Student: The target is the recombinase RecB from Thermogladius, or possibly one domain of it.

Its sequence is: MVYVGLYSPTSVQRVVDFVKTVYAFSQKAQIAPVIVKPIGAAAQIGIPEAFKVSVKLNKPFMVFPELGDALELLRPSEAYFYSDEGAELDAPQIRQVQNGNLLIVFPSGESEPSKKELTGLKLVRLKDVPSQLPALALLSIFMYKVFYQVT

The starting minibinder, 91 residues long, is: GMTPEEILAETLEVAGVDPDEARRLAREFLDGDDDDEESIRAARILADKLRKLLDEDEEAFPQAQTLLARIWAVEGDAAFLTSFFRRARRR

Here is the predicted structure of the unmutated complex.
Amino acid sequence: MVYVGLYSPTSVQRVVDFVKTVYAFSQKAQIAPVIVKPIGAAAQIGIPEAFKVSVKLNKPFMVFPELGDALELLRPSEAYFYSDEGAELDAPQIRQVQNGNLLIVFPSGESEPSKKELTGLKLVRLKDVPSQLPALALLSIFMYKVFYQVT
Amino acid sequence: GMTPEEILAETLEVAGVDPDEARRLAREFLDGDDDDEESIRAARILADKLRKLLDEDEEAFPQAQTLLARIWAVEGDAAFLTSFFRRARRR
């Protein structure tokens, strides 16, 4: 299972668009969207909406209050946080996570996790992807290169 | 609609707790704090069930999804979910 996370969204639309985007790419791989530390309307309205969509479509969706909760429950073999300053990997290196679940968490662009919150996650970036992309654009490019366009 | 206590008790029953015990643990969780042994136990029962379901094959994933959605539904806010995970981590 691949868990694709979004860190600390604050709006309903951010949550809904993220979940729909991940579902669009999950047809070729077993991928679950995860929201970590939702704030404000994202938590109060966005998360319930995501659960309704998930149940209706019979597709996976999870939410955690903190990154540490996701790590402890999911127990991924590899855990990444996407950062423009992270270690550069290419798509085959990411696809080669073979001995368990992968967790990769994307920044929302609104707040950054602290160094303490990132304990247990490796900072990574994807080769040949521009810096400073909006969260949804970054996610879409990543999902396309890593999971959708497998040739 | 269902009260927070009723939702949590039903969630504990889905996790395999006897109905009378589930009602008792639900009350202890909602009345207790992070140091209350019974509230910690209730949180651990649910977290252990979630982990077991996630460790099974993907056919069990809808059950894990439903259980997490029920935990969220108890109060429908991040504060409750934070409290739940904080107690489940206690040793």
């Amino acid at each position: 299972m691949v868990y694709v996370g979004l860190y600390s969204p604050t709006s309903v639309q951010r949550v809904v668009d993220f979940v729909k985007t991940v579902y669009a790419f999950s047809q070729k791989a077993q991928i679950a969207p995860v929201i970590v530390k939702p704030i404000g309307a994202a938590a109060q309205i966005g998360i319930p909406e995501a659960f309704k969509v998930s149940v209706k479509l019979n597709k996976p969706f999870m939410v955690f209050p903190e990154l540490g909760d996701a790590l402890e429950l999911l127990r991924p073999s590899e855990a990444y946080f996407y950062s423009d300053e992270g270690a550069e990997l290419d798509a085959p290196q990411i696809r080669q996570v073979q001995n368990g679940n992968l967790l990769i968490v994307f920044p929302s662009g609104e707040s950054e996790p602290s160094k303490k919150e990132l304990t247990g996650l490796k900072l990574v970036r994807l080769k040949d992807v521009p810096s400073q992309l909006p969260a949804l654009a970054l996610l879409s490019i990543f999902m396309y290169k890593v999971f959708y366009q497998v040739t | 609609g269902m009260t927070p206590e009723e939702i949590l008790a039903e969630t504990l029953e889905v996790a395999g707790v006897d109905p009378d015990e589930a009602r008792r643990l639900a009350r202890e969780f909602l009345d207790g704090d992070d140091d209350d042994e019974e509230s910690i136990r209730a949180a651990r029962i649910l977290a252990d069930k979630l982990r077991k379901l996630l460790d099974e094959d993907e056919e069990a994933f809808p059950q894990a999804q439903t259980l997490l959605a029920r935990i969220w539904a108890v109060e429908g806010d991040a504060a409750f979910l934070t409290s739940f995970f904080r107690r489940a981590r206690r040793r």

What is the site like?

Tutor: It spans helices, strands and loops, with hydrophobic side chains alongside charged ones. All the structures and binding effects we discuss are computed rather than measured. Each mutant is compared with the parent, meaning the best design so far.

Student: What does R to Q at position 89 of the binder do?

Tutor: It is predicted to be tolerated, and the parent stays. In helix 5, R89 forms salt bridges with target D69 and E72 and touches G68. Glutamine hydrogen-bonds to D69 and rests against E72, which may make up for the missing charge.

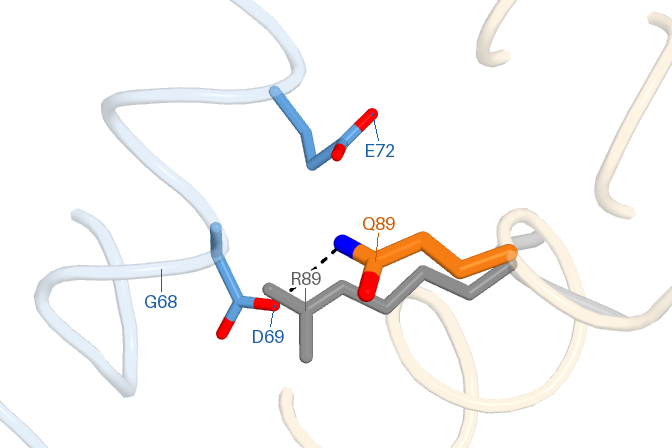
R to Q at position 89, with the old side chain gray, the new one orange, and target G68, D69 and E72 blue. In every panel, a dashed line is a polar contact in that particular model; some don't hold up in repeat predictions, and the text doesn't count them.

Student: And D to E at position 77?

Tutor: That is predicted to weaken binding. Binder D77 sits in a loop and only grazes target Q44, while the mutant cannot be placed reliably on the target. So slight a contact doesn't explain the cost of one extra methylene.

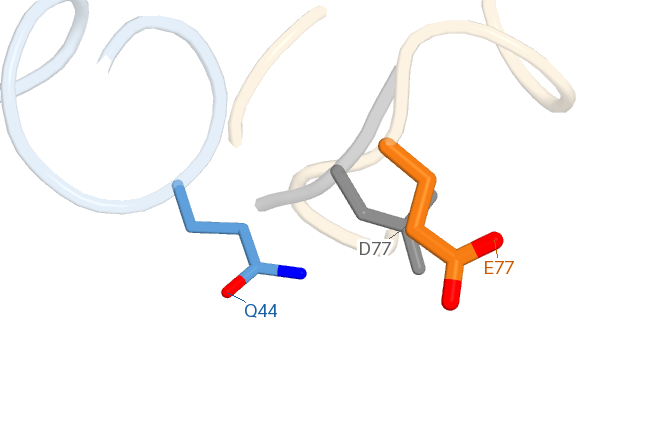
D to E at position 77, with target Q44.

Student: What about L to M at position 54, W to S at position 72 and L to Y at position 81 together?

Tutor: The combination is predicted to be severely damaging. In the parent, L54 meets target M62 and L73, W72 meets target A43, I47, P48 and F51, and L81 meets target V63 and P65. The mutant has no dependable binding arrangement. Losing the large indole ring is a plausible cause, but any of the substitutions could contribute.

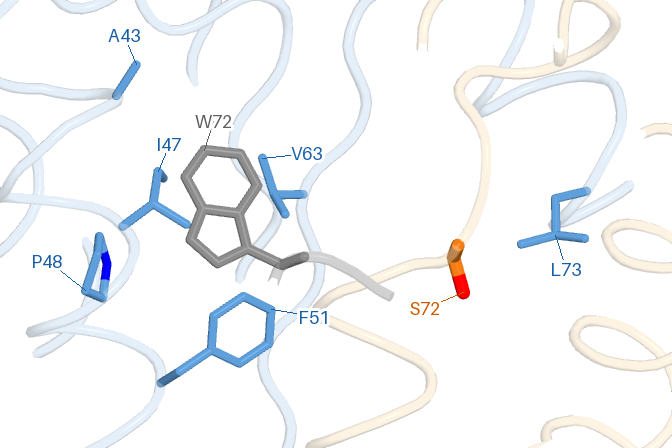
W to S at position 72, laid onto the parent's pose, with target A43, I47, P48 and F51.

Student: Suppose the only substitution is L to R at position 81.

Tutor: Binding is predicted to weaken greatly, and the binder's placement becomes uncertain. This helix 5 leucine lies against target V63 and P65, a nonpolar surface that probably cannot compensate for taking a charged group out of water.

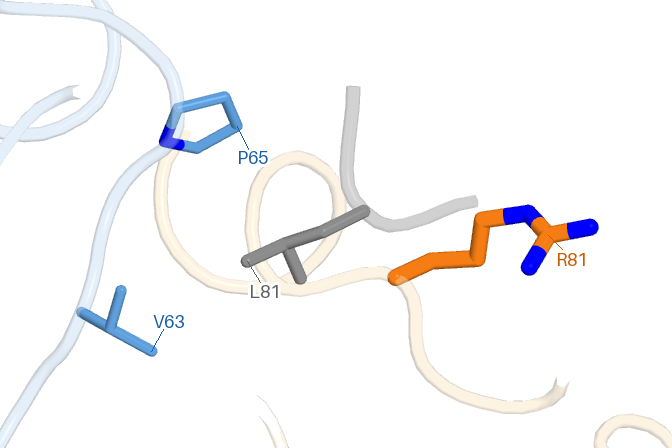
L to R at position 81, laid onto the parent's pose, with target V63 and P65.

Student: How does F to L at position 85 fare?

Tutor: It is predicted to be very damaging. Binder F85, also in helix 5, covers target F64, P65 and D69, and with leucine no trustworthy complex emerges. Hydrophobicity alone seems insufficient, perhaps because leucine lacks the ring's reach and flat face.

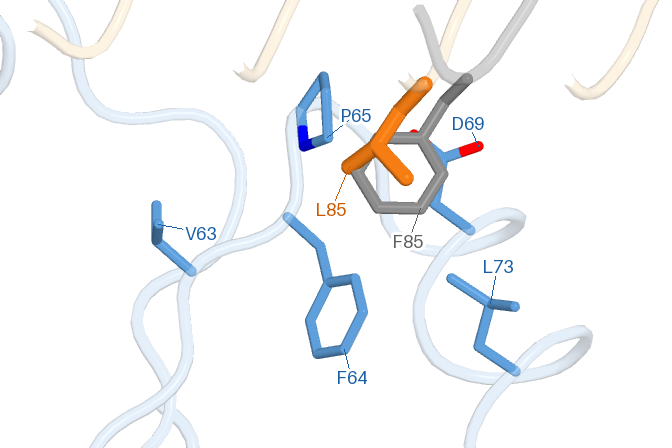
F to L at position 85, with target F64, P65 and D69.

Student: And F to Y at position 85?

Tutor: This is predicted to weaken binding, though less than leucine does. The mutant's contacts are uncertain. Keeping the ring may help, while the added hydroxyl may be crowded or poorly solvated near target F64, P65 and D69. The parent keeps phenylalanine.

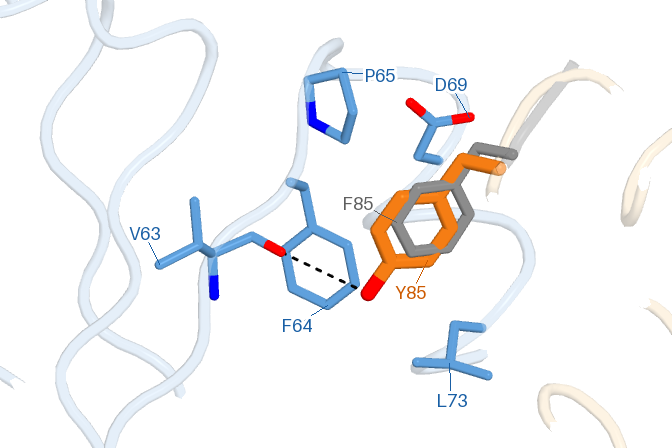
F to Y at position 85, with target F64, P65 and D69.

Student: What happens with A to L at position 47?

Tutor: Predicted binding is essentially unchanged, so alanine stays. Either side chain only brushes target L73 from helix 3, so the extra bulk apparently finds little to hold.

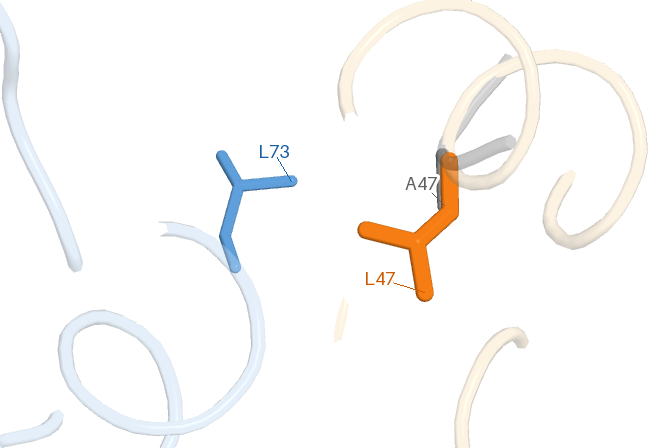
A to L at position 47, with target L73.

Student: What about L to W at position 54?

Tutor: That is predicted to weaken binding sharply. The helix 3 leucine fits against target M62 and L73, whereas the mutant has no well-defined placement. Tryptophan is probably too bulky for that space.

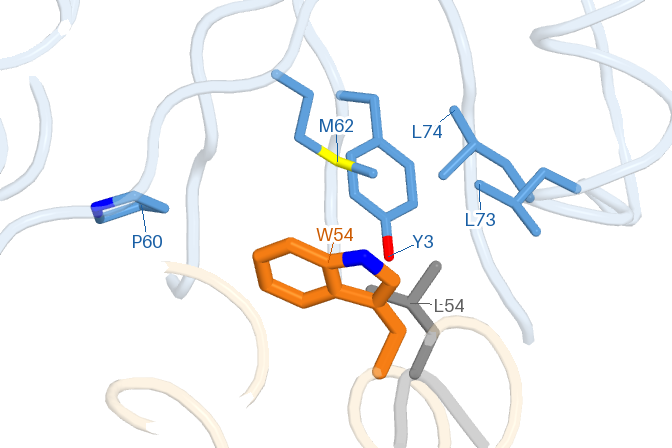
L to W at position 54, with target M62, L73 and L74.

Student: And V to E at position 74?

Tutor: It is predicted to strengthen binding greatly, and this mutant becomes the parent. Neither side chain, in helix 4, keeps a lasting contact with the target, but the binder shifts. Its R51 gains a salt bridge with target E72 and hydrogen bonds to the backbone of target E72 and L73. Binder F61 leaves target P60 and M62, and binder Q65 loses a hydrogen bond to the backbone of target F61. The benefit looks indirect, and the contacts don't reveal why the shift occurs.

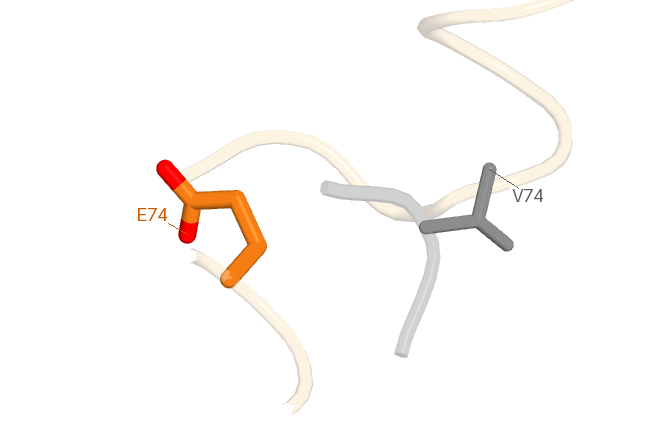
V to E at position 74, with the old binder laid onto the new pose and no target residue near enough to draw.

Student: On that parent, what does Q to M at position 65 do?

Tutor: It is predicted to be highly advantageous and is carried forward. In helix 4, Q65 touches target P60 and shares a backbone-to-backbone hydrogen bond with target F61. Methionine instead nestles among target M62, F64 and L73, a hydrophobic patch that likely suits a flexible, nonpolar chain. Binder L54 also gains target L74, and binder F61 gains target Y3 and M62, although binder R51 gives up its salt bridge and its contacts with target L73.

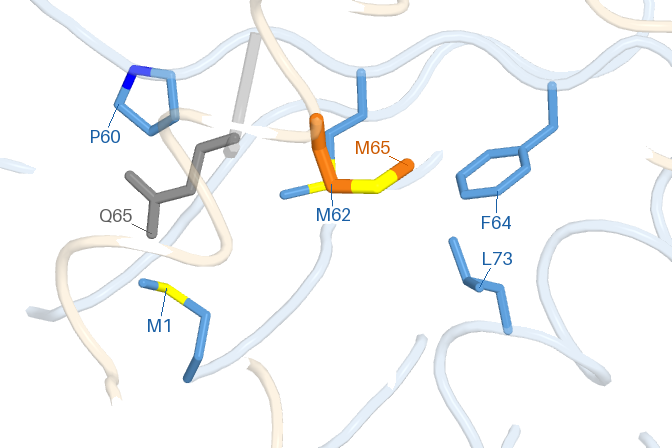
Q to M at position 65, with target P60, M62, F64 and L73.

Student: How about K to R at position 49, P to L at position 62 and F to V at position 80?

Tutor: Together they are predicted to strengthen binding, and all three join the parent. Binder positions 49 and 80 have no stable target contact before or after, and position 62 touches target P60 either way. Binder E58 gains contacts with target M1 and Y3, binder T82 gains target P65, and binder L81 loses target V63. Replacing proline may steady helix 4, but no single substitution can be credited.

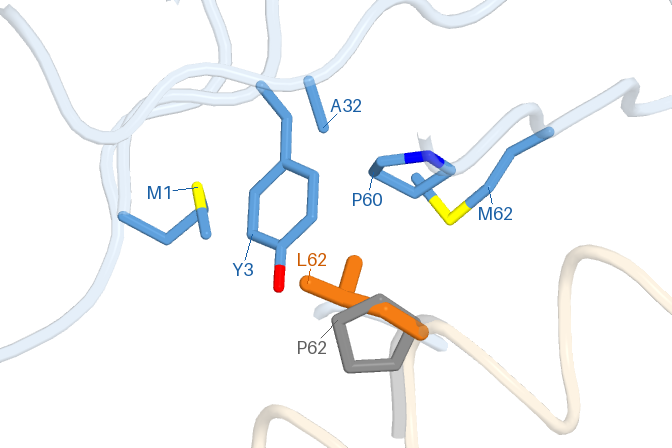
P to L at position 62, with target M1, Y3, P60 and M62.

Student: What does A to S at position 47 do?

Tutor: It is predicted to be neutral and is not kept. Like alanine, serine hardly reaches target L73, consistent with a position at the rim of the interface.

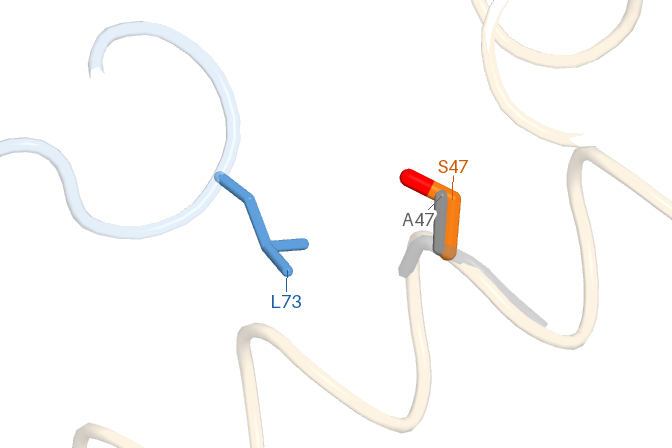
A to S at position 47, with target L73.

Student: And E to T at position 58?

Tutor: The substitution is predicted to be tolerated, leaving the parent as it is. In helix 4, E58 lies against target M1 and hydrogen-bonds to target Y3. Threonine merely skims M1, and binder T82 loses target P65, so those contacts appear dispensable.

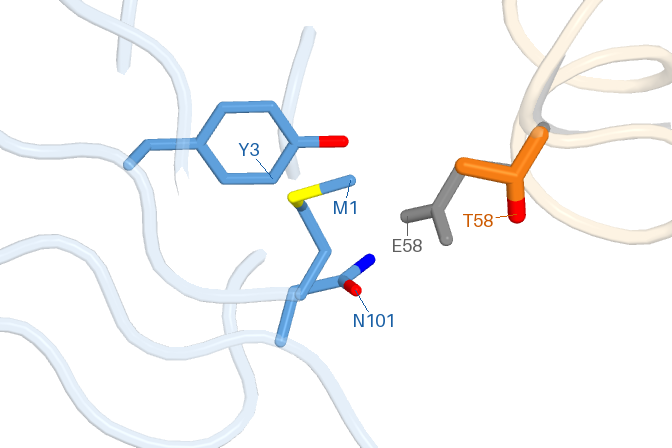
E to T at position 58, with target M1, Y3 and N101.

Student: What of M to V at position 65, T to L at position 66 and A to M at position 73?

Tutor: This mutant is predicted to weaken binding substantially. Valine retains target M62 but loses F64 and L73. Leucine keeps target F51 but lacks threonine's hydrogen bond to the backbone of target F61, while binder position 73 still touches target P48 and F51. Binder L81 also loses target P65, and binder R89 leaves target E72 and leans on D69. Valine's short reach and the missing hydrogen bond are both plausible causes, and they can't be separated here.

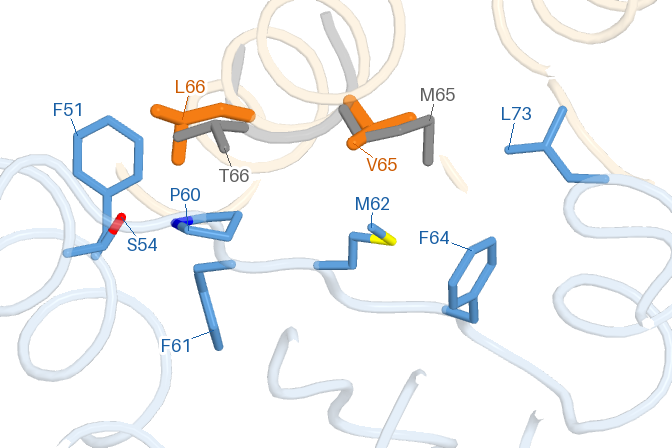
M to V at position 65 and T to L at position 66, with target F51, F61, M62, F64 and L73.

Student: And A to F at position 47, M to L at position 65 and G to R at position 76?

Tutor: The set is predicted to be tolerated, but is not carried forward. Phenylalanine reaches target E72 and L73. In a loop, arginine hydrogen-bonds to the backbone of target Q44 and touches P48, where glycine made little contact. Leucine holds target M62 and L73 but loses F64, and binder R51 loses its hydrogen bond to the backbone of target E72. Gains and losses may cancel.

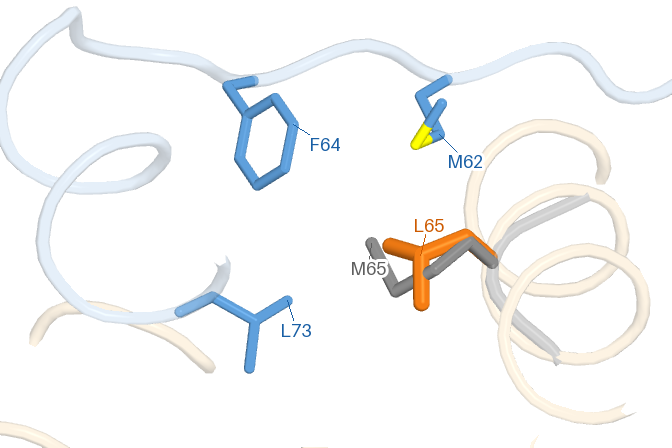
M to L at position 65, with target M62, F64 and L73.

Student: What happens with E to N at position 58?

Tutor: Little change in binding is predicted, and glutamate stays. Asparagine preserves the hydrogen bond to target Y3 but not the contact with M1, and binder R89 loses its salt bridge to target E72. As with threonine, a negative charge seems unnecessary here.

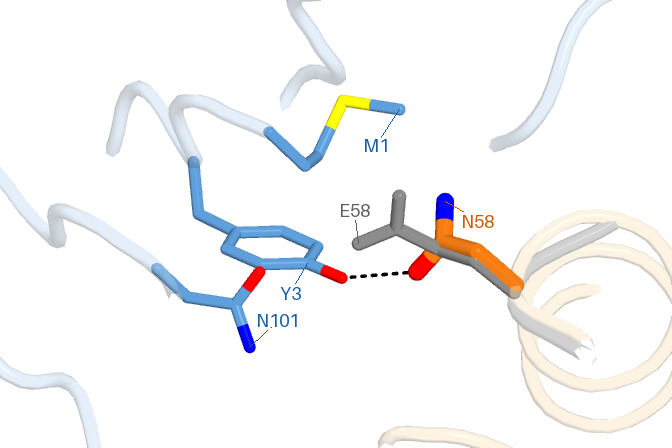
E to N at position 58, with target M1, Y3 and N101.

Student: How about W to M at position 72, F to V at position 85 and R to A at position 89?

Tutor: That is predicted to be highly damaging. Methionine retains target P38, A43, I47 and V63, but loses P65 and tryptophan's hydrogen bond to the A43 backbone. Valine keeps target D69 while losing F64, P65 and L73, and alanine forfeits the salt bridges to target D69 and E72. Removing both aromatic rings probably matters, though this mutant doesn't isolate either.

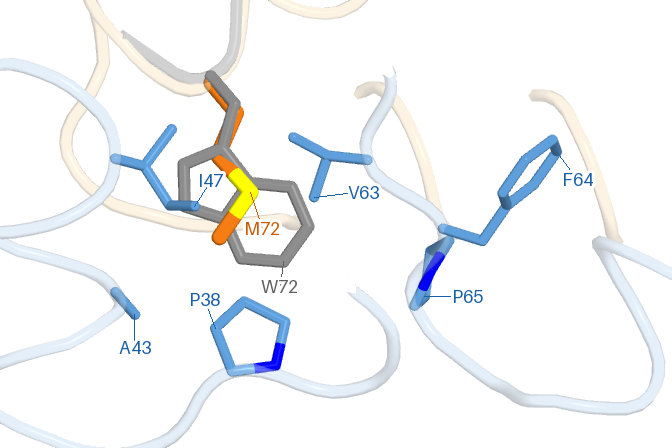
W to M at position 72, with target P38, A43, I47, V63 and P65.

Student: Which design comes out best overall?

Tutor: The one carrying V to E at position 74, Q to M at position 65, K to R at position 49, P to L at position 62 and F to V at position 80. It is predicted to bind far more strongly than the start, with a confidently modelled interface.

Its sequence is: GMTPEEILAETLEVAGVDPDEARRLAREFLDGDDDDEESIRAARILADRLRKLLDEDEEAFLQAMTLLARIWAEEGDAAVLTSFFRRARRR

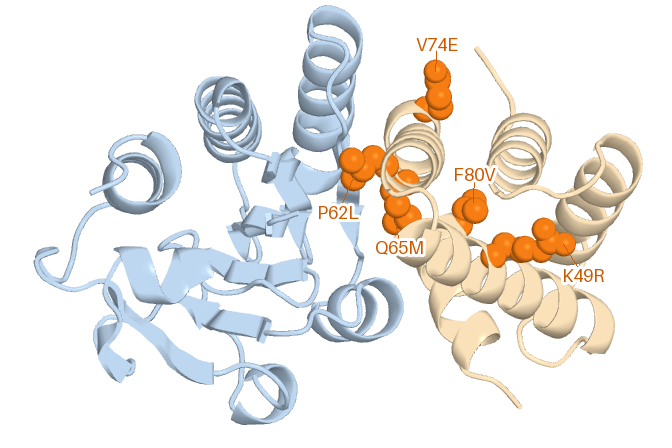
The final complex, with the target pale blue, the binder pale orange and side chains that differ from the start as orange spheres.

Student: So what does this target want from a binder?

Tutor: The predictions favor closely fitted hydrophobic side chains from binder helices 3, 4 and 5. They favor a long nonpolar chain such as methionine at 65, against target M62, F64 and L73, and phenylalanine at 85, over target F64 and P65. Leucine suits binder positions 54 and 81. Tryptophan at 72 appears to anchor the patch around target A43 and I47, though that evidence comes from combined substitutions. Glutamate at binder position 74 is favored without a steady target contact, while positions 47, 58 and 89 allow some variety.

They argue against tryptophan at binder position 54, glutamate at 77, arginine at 81, leucine or tyrosine at 85, and combinations that put valine at 65 or shrink the side chain at 72.